The target was a PLAT domain-containing protein from an unclassified Streptomyces.

Target sequence: MDEDAFVESGVTTVGEGTRNLSSLTKGKRYEAVVACVGTGAVNVTIGSTPARTQNCDGNAVTYRIQSAPADLTLIIKGSPGASGAVAWQINEEQGH

Starting binder sequence: MEIRLEVGGVDIELEFSEDSVVLRFRRGNRRVVVDASPEEAAAILADLDEAGSLREFARRVYRRTLEEALADDPDEREALEGFFERLR

Backbone model:
Amino acid sequence: MDEDAFVESGVTTVGEGTRNLSSLTKGKRYEAVVACVGTGAVNVTIGSTPARTQNCDGNAVTYRIQSAPADLTLIIKGSPGASGAVAWQINEEQGH
Amino acid sequence: MEIRLEVGGVDIELEFSEDSVVLRFRRGNRRVVVDASPEEAAAILADLDEAGSLREFARRVYRRTLEEALADDPDEREALEGFFERLR
């Protein structure tokens, strides 16, 4: 393992979206960092939390995962009319 | 169709569909998932060979893919640089 915090990442188009299942350590803290570029917005769902809308303007949003399930679902779906690319990364929370 | 291979300790799965390839890279508990065109797949695999870690590989792929999707907006480009800084 080359990095203590790095767990998983991916990149796809907004139109394709993603449904990713990550194997995490149950109860441990993680964060998901998501950035989208292009037009419109994406809806981001992490685990069982309500979906949150994030604009595709290049600004990264960090979603904290306070107590991870053993299997965490990350769903990113483009809003109607959205286009562009979206990238995401799941890290172990290192403090700061 | 799926193709599975291993390069330099990294397990690679290629899942082909009509006009796209999903590339999944794994080493230990670390994974990188890239959805690309068949033409892009070769360049992505070459990035893996040049990278010193799966994390560095992911950053190279993100930069290429996101920069190609930019709307030629300076504000969006500036924001994206902030994203790359956060991915340390």

All structures and outcomes described here were predicted computationally, and none was verified by experiment.

## Variant 1

With Glu76Asn and Leu87Phe, both in the binder's third helix, computed binding went down from the starting design. Glu76 had lain against target Val37 and Asp57 and hydrogen-bonded to the Gly38 backbone, while Leu87 had met target Gln89. The variant could not be placed reliably, so the cause stayed unclear. Neither substitution was kept.

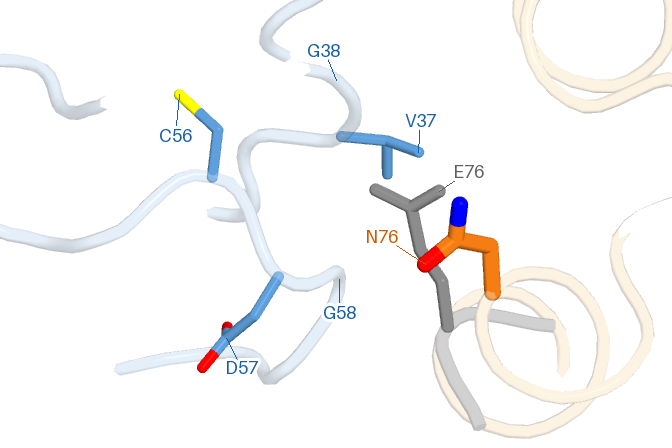
Glu76Asn near target Val37, Gly38 and Asp57, with the old side chain gray, the new one orange and target residues blue. Throughout, dashed lines are the polar contacts of just the one model drawn; the text follows the consensus of the predictions, so the two can differ.

## Variant 2

Asn29Asp with Leu66Tyr was predicted to be damaging and was dropped. Asn29, in a loop, had only grazed target Val7, whereas Leu66 in the second helix had covered target Val37, Ala85, Val86 and Ala87. That nonpolar patch may suit a bulky, hydroxyl-bearing ring poorly, but the new arrangement was uncertain and neither change was tested alone.

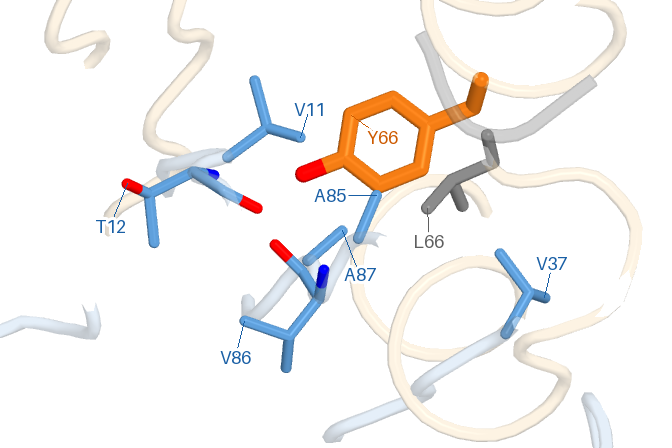
Leu66Tyr, overlaid on the earlier pose, with target Val37, Ala85, Val86 and Ala87.

## Variant 3

Glu76Gln and Phe83Gln left computed binding about the same and were not adopted. Phe83 had rested on target Val33, Ala35, Ala60 and Ala87. A polar amide would ordinarily suit this hydrophobic surface less well, and without a dependable structure the tolerance went unexplained.

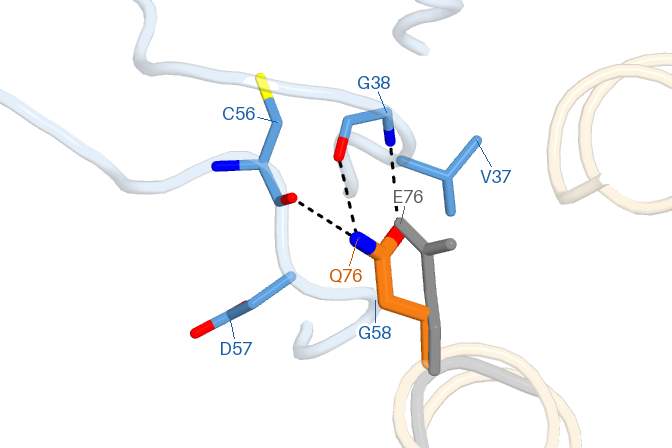
Glu76Gln beside target Val37, Gly38 and Asp57.

## Variant 4

A variant combining Arg55Ile, Leu70Met, Ala79Tyr and Arg88Ala was predicted to bind more weakly and was set aside. Arg55 had contacted target Glu3 and Phe6, Leu70 target Val37, and Ala79 target Gly58 and Asn59; Arg88 had scarcely reached the target. The new contacts were unresolved, and no single change could be blamed.

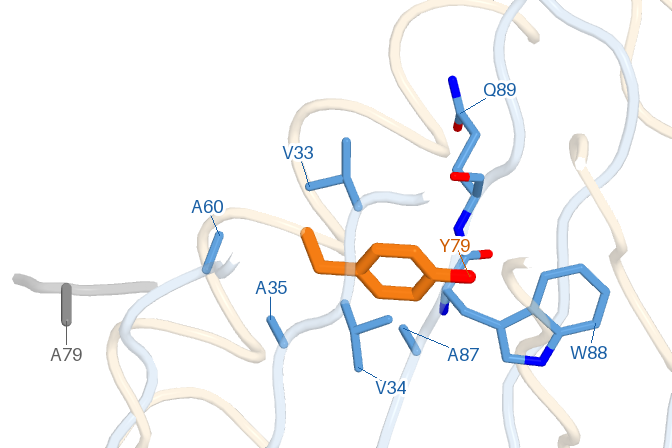
Ala79Tyr, overlaid on the earlier pose, with target Val33, Ala35, Ala60 and Ala87.

## Variant 5

Computed binding fell with Arg30Ala and Leu87Met, so the starting design stood. Arg30, on the binder's fourth strand, had hydrogen-bonded to the backbone of target Glu3 and Phe6. Alanine has no side-chain donors, a plausible reason for the decline, although the pose was doubtful and replacing Leu87 beside target Gln89 could also have mattered.

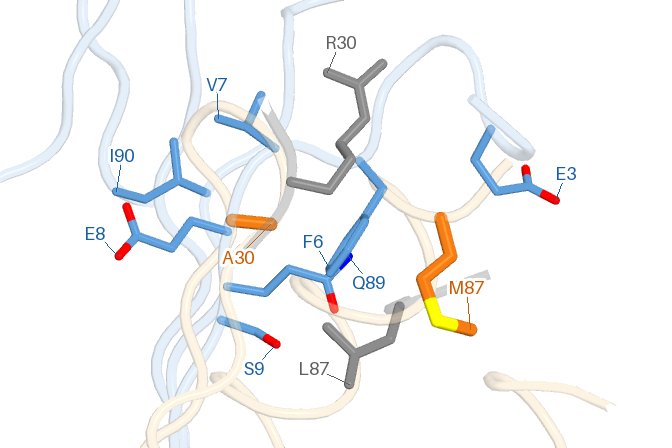
Arg30Ala and Leu87Met, overlaid on the earlier pose, with target Glu3, Phe6 and Gln89.

## Variant 6

Arg27His and Leu54Ile together lowered computed binding and were discarded. Arg27 had made no lasting target contact, while Leu54 had leaned on target Phe6. Isoleucine branches closer to the backbone and may have fitted that ring less well, but no trustworthy pose emerged to confirm this.

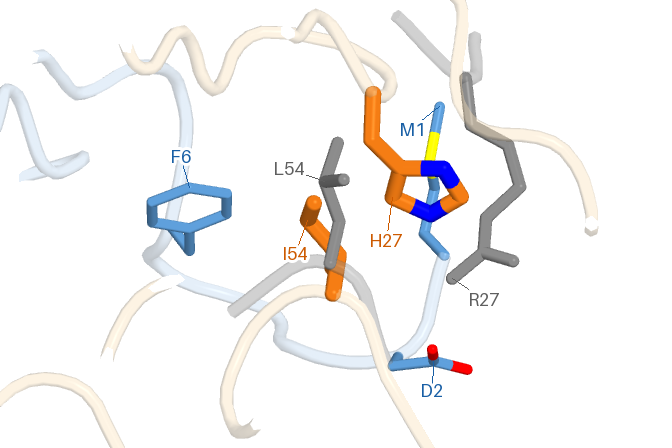
Leu54Ile and Arg27His, overlaid on the earlier pose, with target Met1, Asp2 and Phe6.

## Variant 7

Glu76Met alone was predicted to be tolerated, without a gain, and was not retained. Methionine preserved the contacts with target Val37 and Asp57 but lost the hydrogen bond to the Gly38 backbone. Removing a negative charge beside Asp57 may have offset that loss.

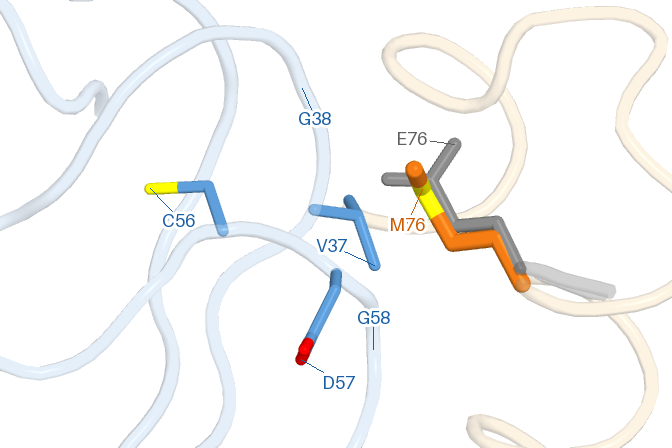
Glu76Met beside target Val37, Gly38 and Asp57.

## Variant 8

With Tyr62Ile, the design was predicted to bind far more tightly and became the best design so far. Tyrosine, in the second helix, had contacted target Ser9, Gly10, Val11 and Ala87, hydrogen-bonding to Ser9 and the backbones of Gly10 and Trp88. Isoleucine kept only the nonpolar contacts with Val11 and Ala87.

The large gain thus came despite lost hydrogen bonds. A compact hydrophobic side chain may have let the helix settle more comfortably against the target's strands than the long aromatic one had.

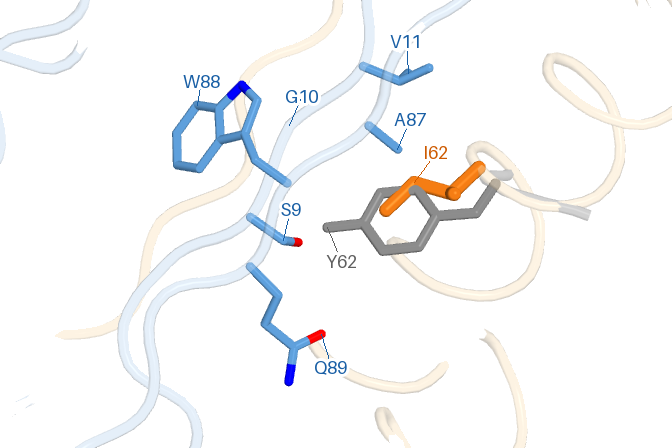
Tyr62Ile among target Ser9, Gly10, Val11, Ala87 and Trp88.

## Variant 9

Adding Glu76Met to the Ile62 design left computed binding essentially unchanged, and it was again left out. Methionine still met target Val37 and Asp57 without the Gly38 hydrogen bond. Binder Leu70 also lost its contact with target Val37, at no evident net cost.

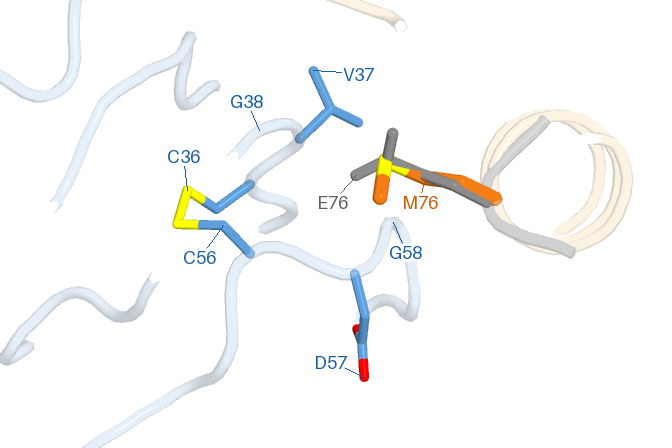
Glu76Met with target Cys36, Val37, Gly38 and Asp57.

## Variant 10

Glu6Arg, Val33Ile, Asp35Asn and Glu76Met were jointly predicted to be advantageous, and all were carried forward. On the fourth strand, binder Ile33 maintained backbone pairing with target Ser9 and Val11, and its larger side chain reached Glu8 and Trp88. Asn35 stayed paired with target Val11, hydrogen-bonded to Thr12 and removed a negative charge close to Glu16.

Binder Arg6 made no stable target contact, and Met76 had been neutral alone, so fuller packing and reduced repulsion along the strand seemed the likeliest reasons, though neither was isolated. Elsewhere, Arg55 gained contact with target Asp2 and Leu70 withdrew from target Val37.

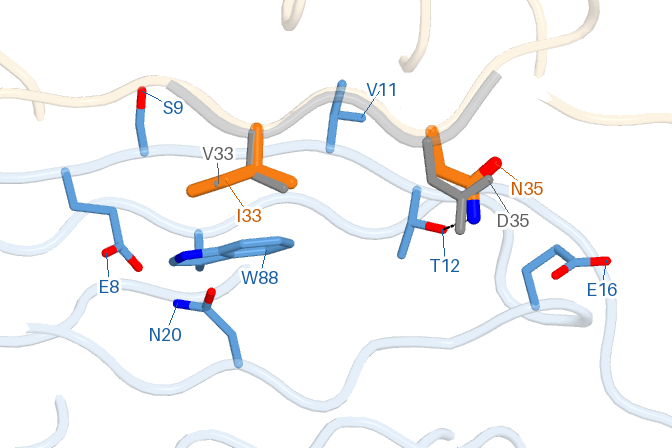
Val33Ile and Asp35Asn with target Glu8, Thr12, Glu16 and Trp88.

## Variant 11

Val32Thr, Ser53His, Arg55Ile and Met76Phe sent computed binding far below that of the best design so far, and none was kept. Val32 and Ser53 had been peripheral, but Arg55 had formed a salt bridge with target Asp2, and Met76 had lain against target Val37 and Asp57. Losing the positive charge or introducing a rigid ring could have hurt, but the complex was too uncertain to tell.

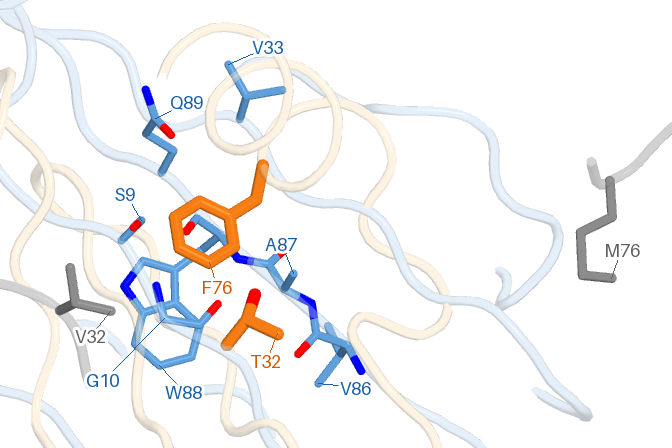
Met76Phe and Val32Thr, overlaid on the earlier pose, with target Ser9, Gly10, Ala87 and Trp88.

## Variant 12

Computed binding went up with Ala51Ser and Arg59Leu, and both joined the best design so far. Binder position 51 had no persistent target contact before or after, and Leu59 merely brushed target Gln89. Elsewhere, Arg55 gained a salt bridge with target Glu3, and Leu87 reached target Val33. The direct contacts explained little, which suggested an indirect effect on how the helices sat.

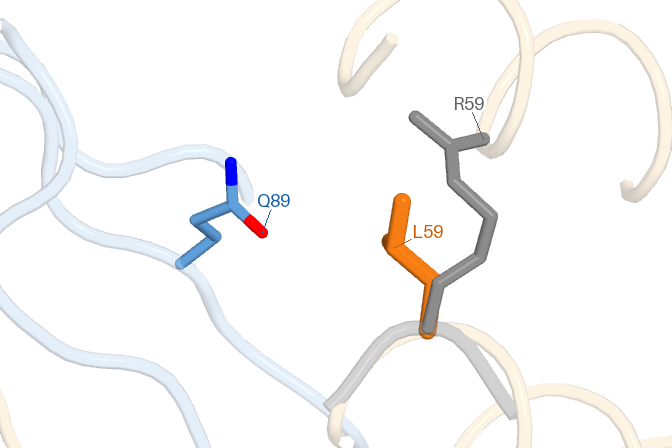
Arg59Leu near target Gln89.

## Variant 13

Asp19Arg and Ala79Arg were predicted to be tolerated but no better, and were not taken forward. Binder position 19 stayed out of the interface. Arg79 retained alanine's contacts with target Gly58 and Asn59 and added a hydrogen bond to the Asp57 backbone, which perhaps only repaid the cost of ordering a flexible side chain.

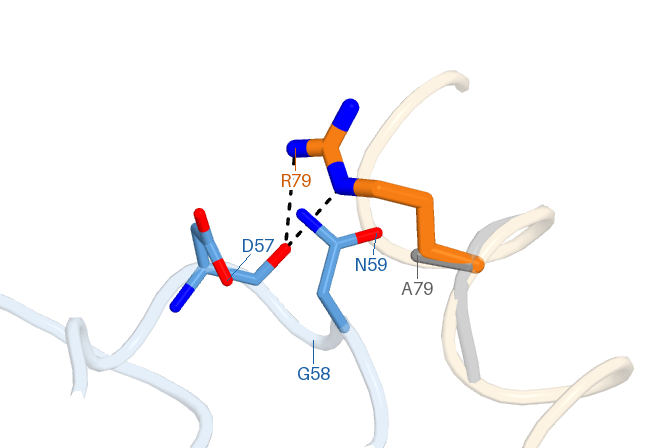
Ala79Arg beside target Asp57, Gly58 and Asn59.

## Variant 14

The variant carrying Arg31His, Leu54Phe, Leu66Phe and Leu70Phe was predicted to bind more weakly and was dropped. His31 kept the backbone pairing but exchanged a salt bridge with target Glu8 for hydrogen bonds to Glu8 and Ser22. Phe54 engaged target Glu3 and Phe6, Phe70 met target Val37 and Gly38, and Phe66 covered the same patch as leucine.

Binder Arg27 and Arg30 replaced Arg55 as salt-bridge partners of target Glu3, and Arg24 hydrogen-bonded to target Asn20. The lost charge pairs or crowding by the rings may have outweighed these additions.

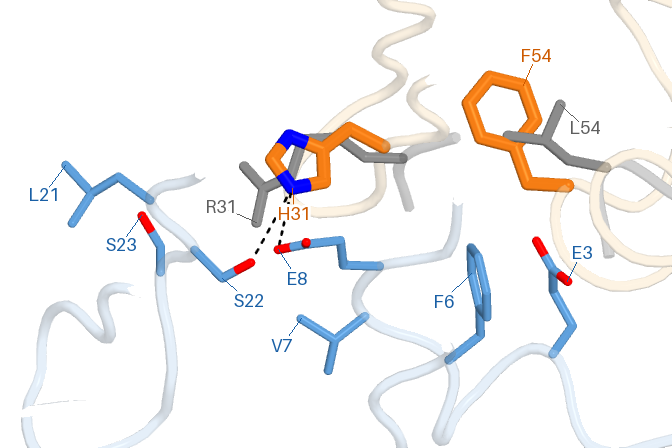
Arg31His and Leu54Phe with target Glu3, Phe6, Glu8 and Ser22.

## Variant 15

Arg30Met with Ile33Ala was predicted to be severely damaging, and neither was kept. Arg30 had hydrogen-bonded to the backbone of target Glu3, Asp4 and Phe6, while Ile33 had contacted target Glu8 and Trp88. No reliable complex emerged, but methionine lacks arginine's donors and alanine lacks isoleucine's reach, so the strand plausibly lost support at both positions.

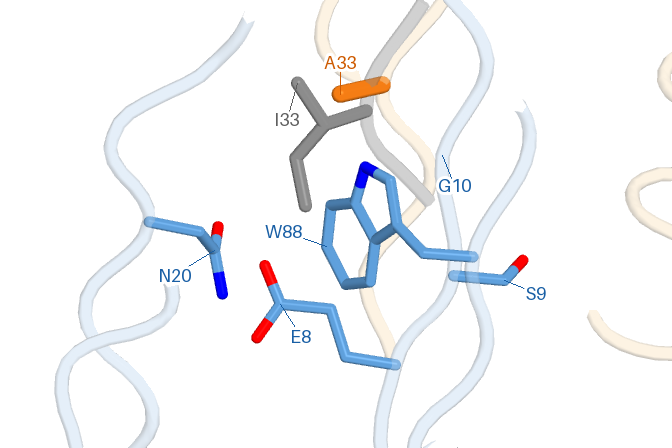
Ile33Ala with target Glu8, Ser9 and Trp88.

## Variant 16

Computed binding dropped steeply with Arg30Lys, Ser53Gly, Leu66Gln and Ala69Glu, leaving the best design so far in place. Ser53 had hardly met the target, but Leu66 had covered the nonpolar patch around target Val37, and Ala69 had sat against target Gly84 and Ala85. Polar replacements probably suited that surface poorly, and lysine may not have reproduced Arg30's hydrogen bonds. The pose was uncertain, and these causes could not be separated.

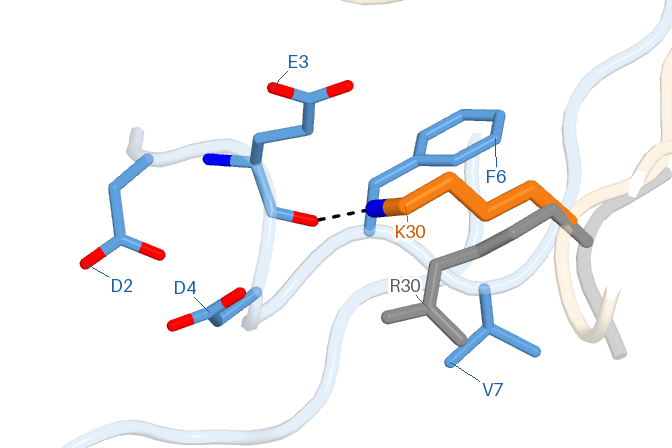
Arg30Lys near target Glu3, Asp4 and Phe6.

## What the predictions favored

The overall best was variant 12, predicted to bind far more tightly than the start, with a confidently modelled interface. It carried Glu6Arg, Val33Ile, Asp35Asn, Ala51Ser, Arg59Leu, Tyr62Ile and Glu76Met.

Final binder sequence: MEIRLRVGGVDIELEFSEDSVVLRFRRGNRRVIVNASPEEAAAILADLDESGSLREFALRVIRRTLEEALADDPDMREALEGFFERLR

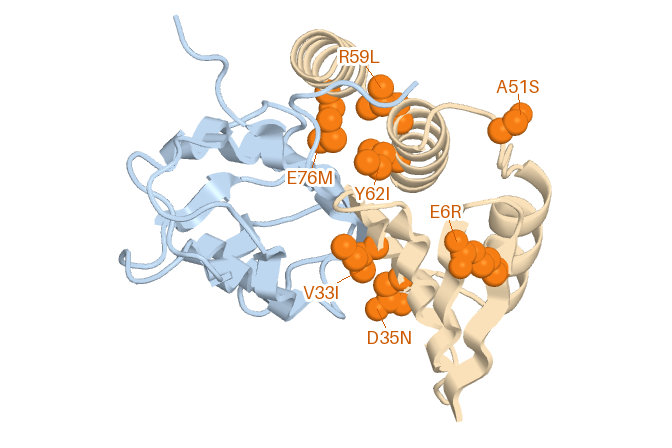
The final complex, with the target pale blue, the binder pale orange and side chains that differ from the start as orange spheres.

The predictions favored a binder strand whose positions 31, 33 and 35 paired with the backbone of target Val7, Ser9 and Val11. Within combined substitutions, they preferred isoleucine at 33, reaching target Trp88, and neutral asparagine at 35, beside target Glu16. Arginines at 30, 31 and 55 complemented the target's acidic N-terminal stretch through hydrogen bonds and salt bridges. Every variant replacing one had weaker computed binding, though always alongside other changes.

On the helices, the clearest preference was for compact, hydrophobic isoleucine over tyrosine at 62, against target Val11 and Ala87. Binder Leu66, Ala69, Leu80, Phe83 and Leu87 completed the nonpolar face, although glutamine at 83 was tolerated in one uncertain complex. Position 76 accepted glutamate, glutamine or methionine, and 79 accepted alanine or arginine.

The predictions argued against removing the interface arginines, shrinking position 33, or putting polar or aromatic side chains at 66, all on evidence from combined substitutions. Extra hydrogen bonds or larger rings did not by themselves ensure tighter predicted binding.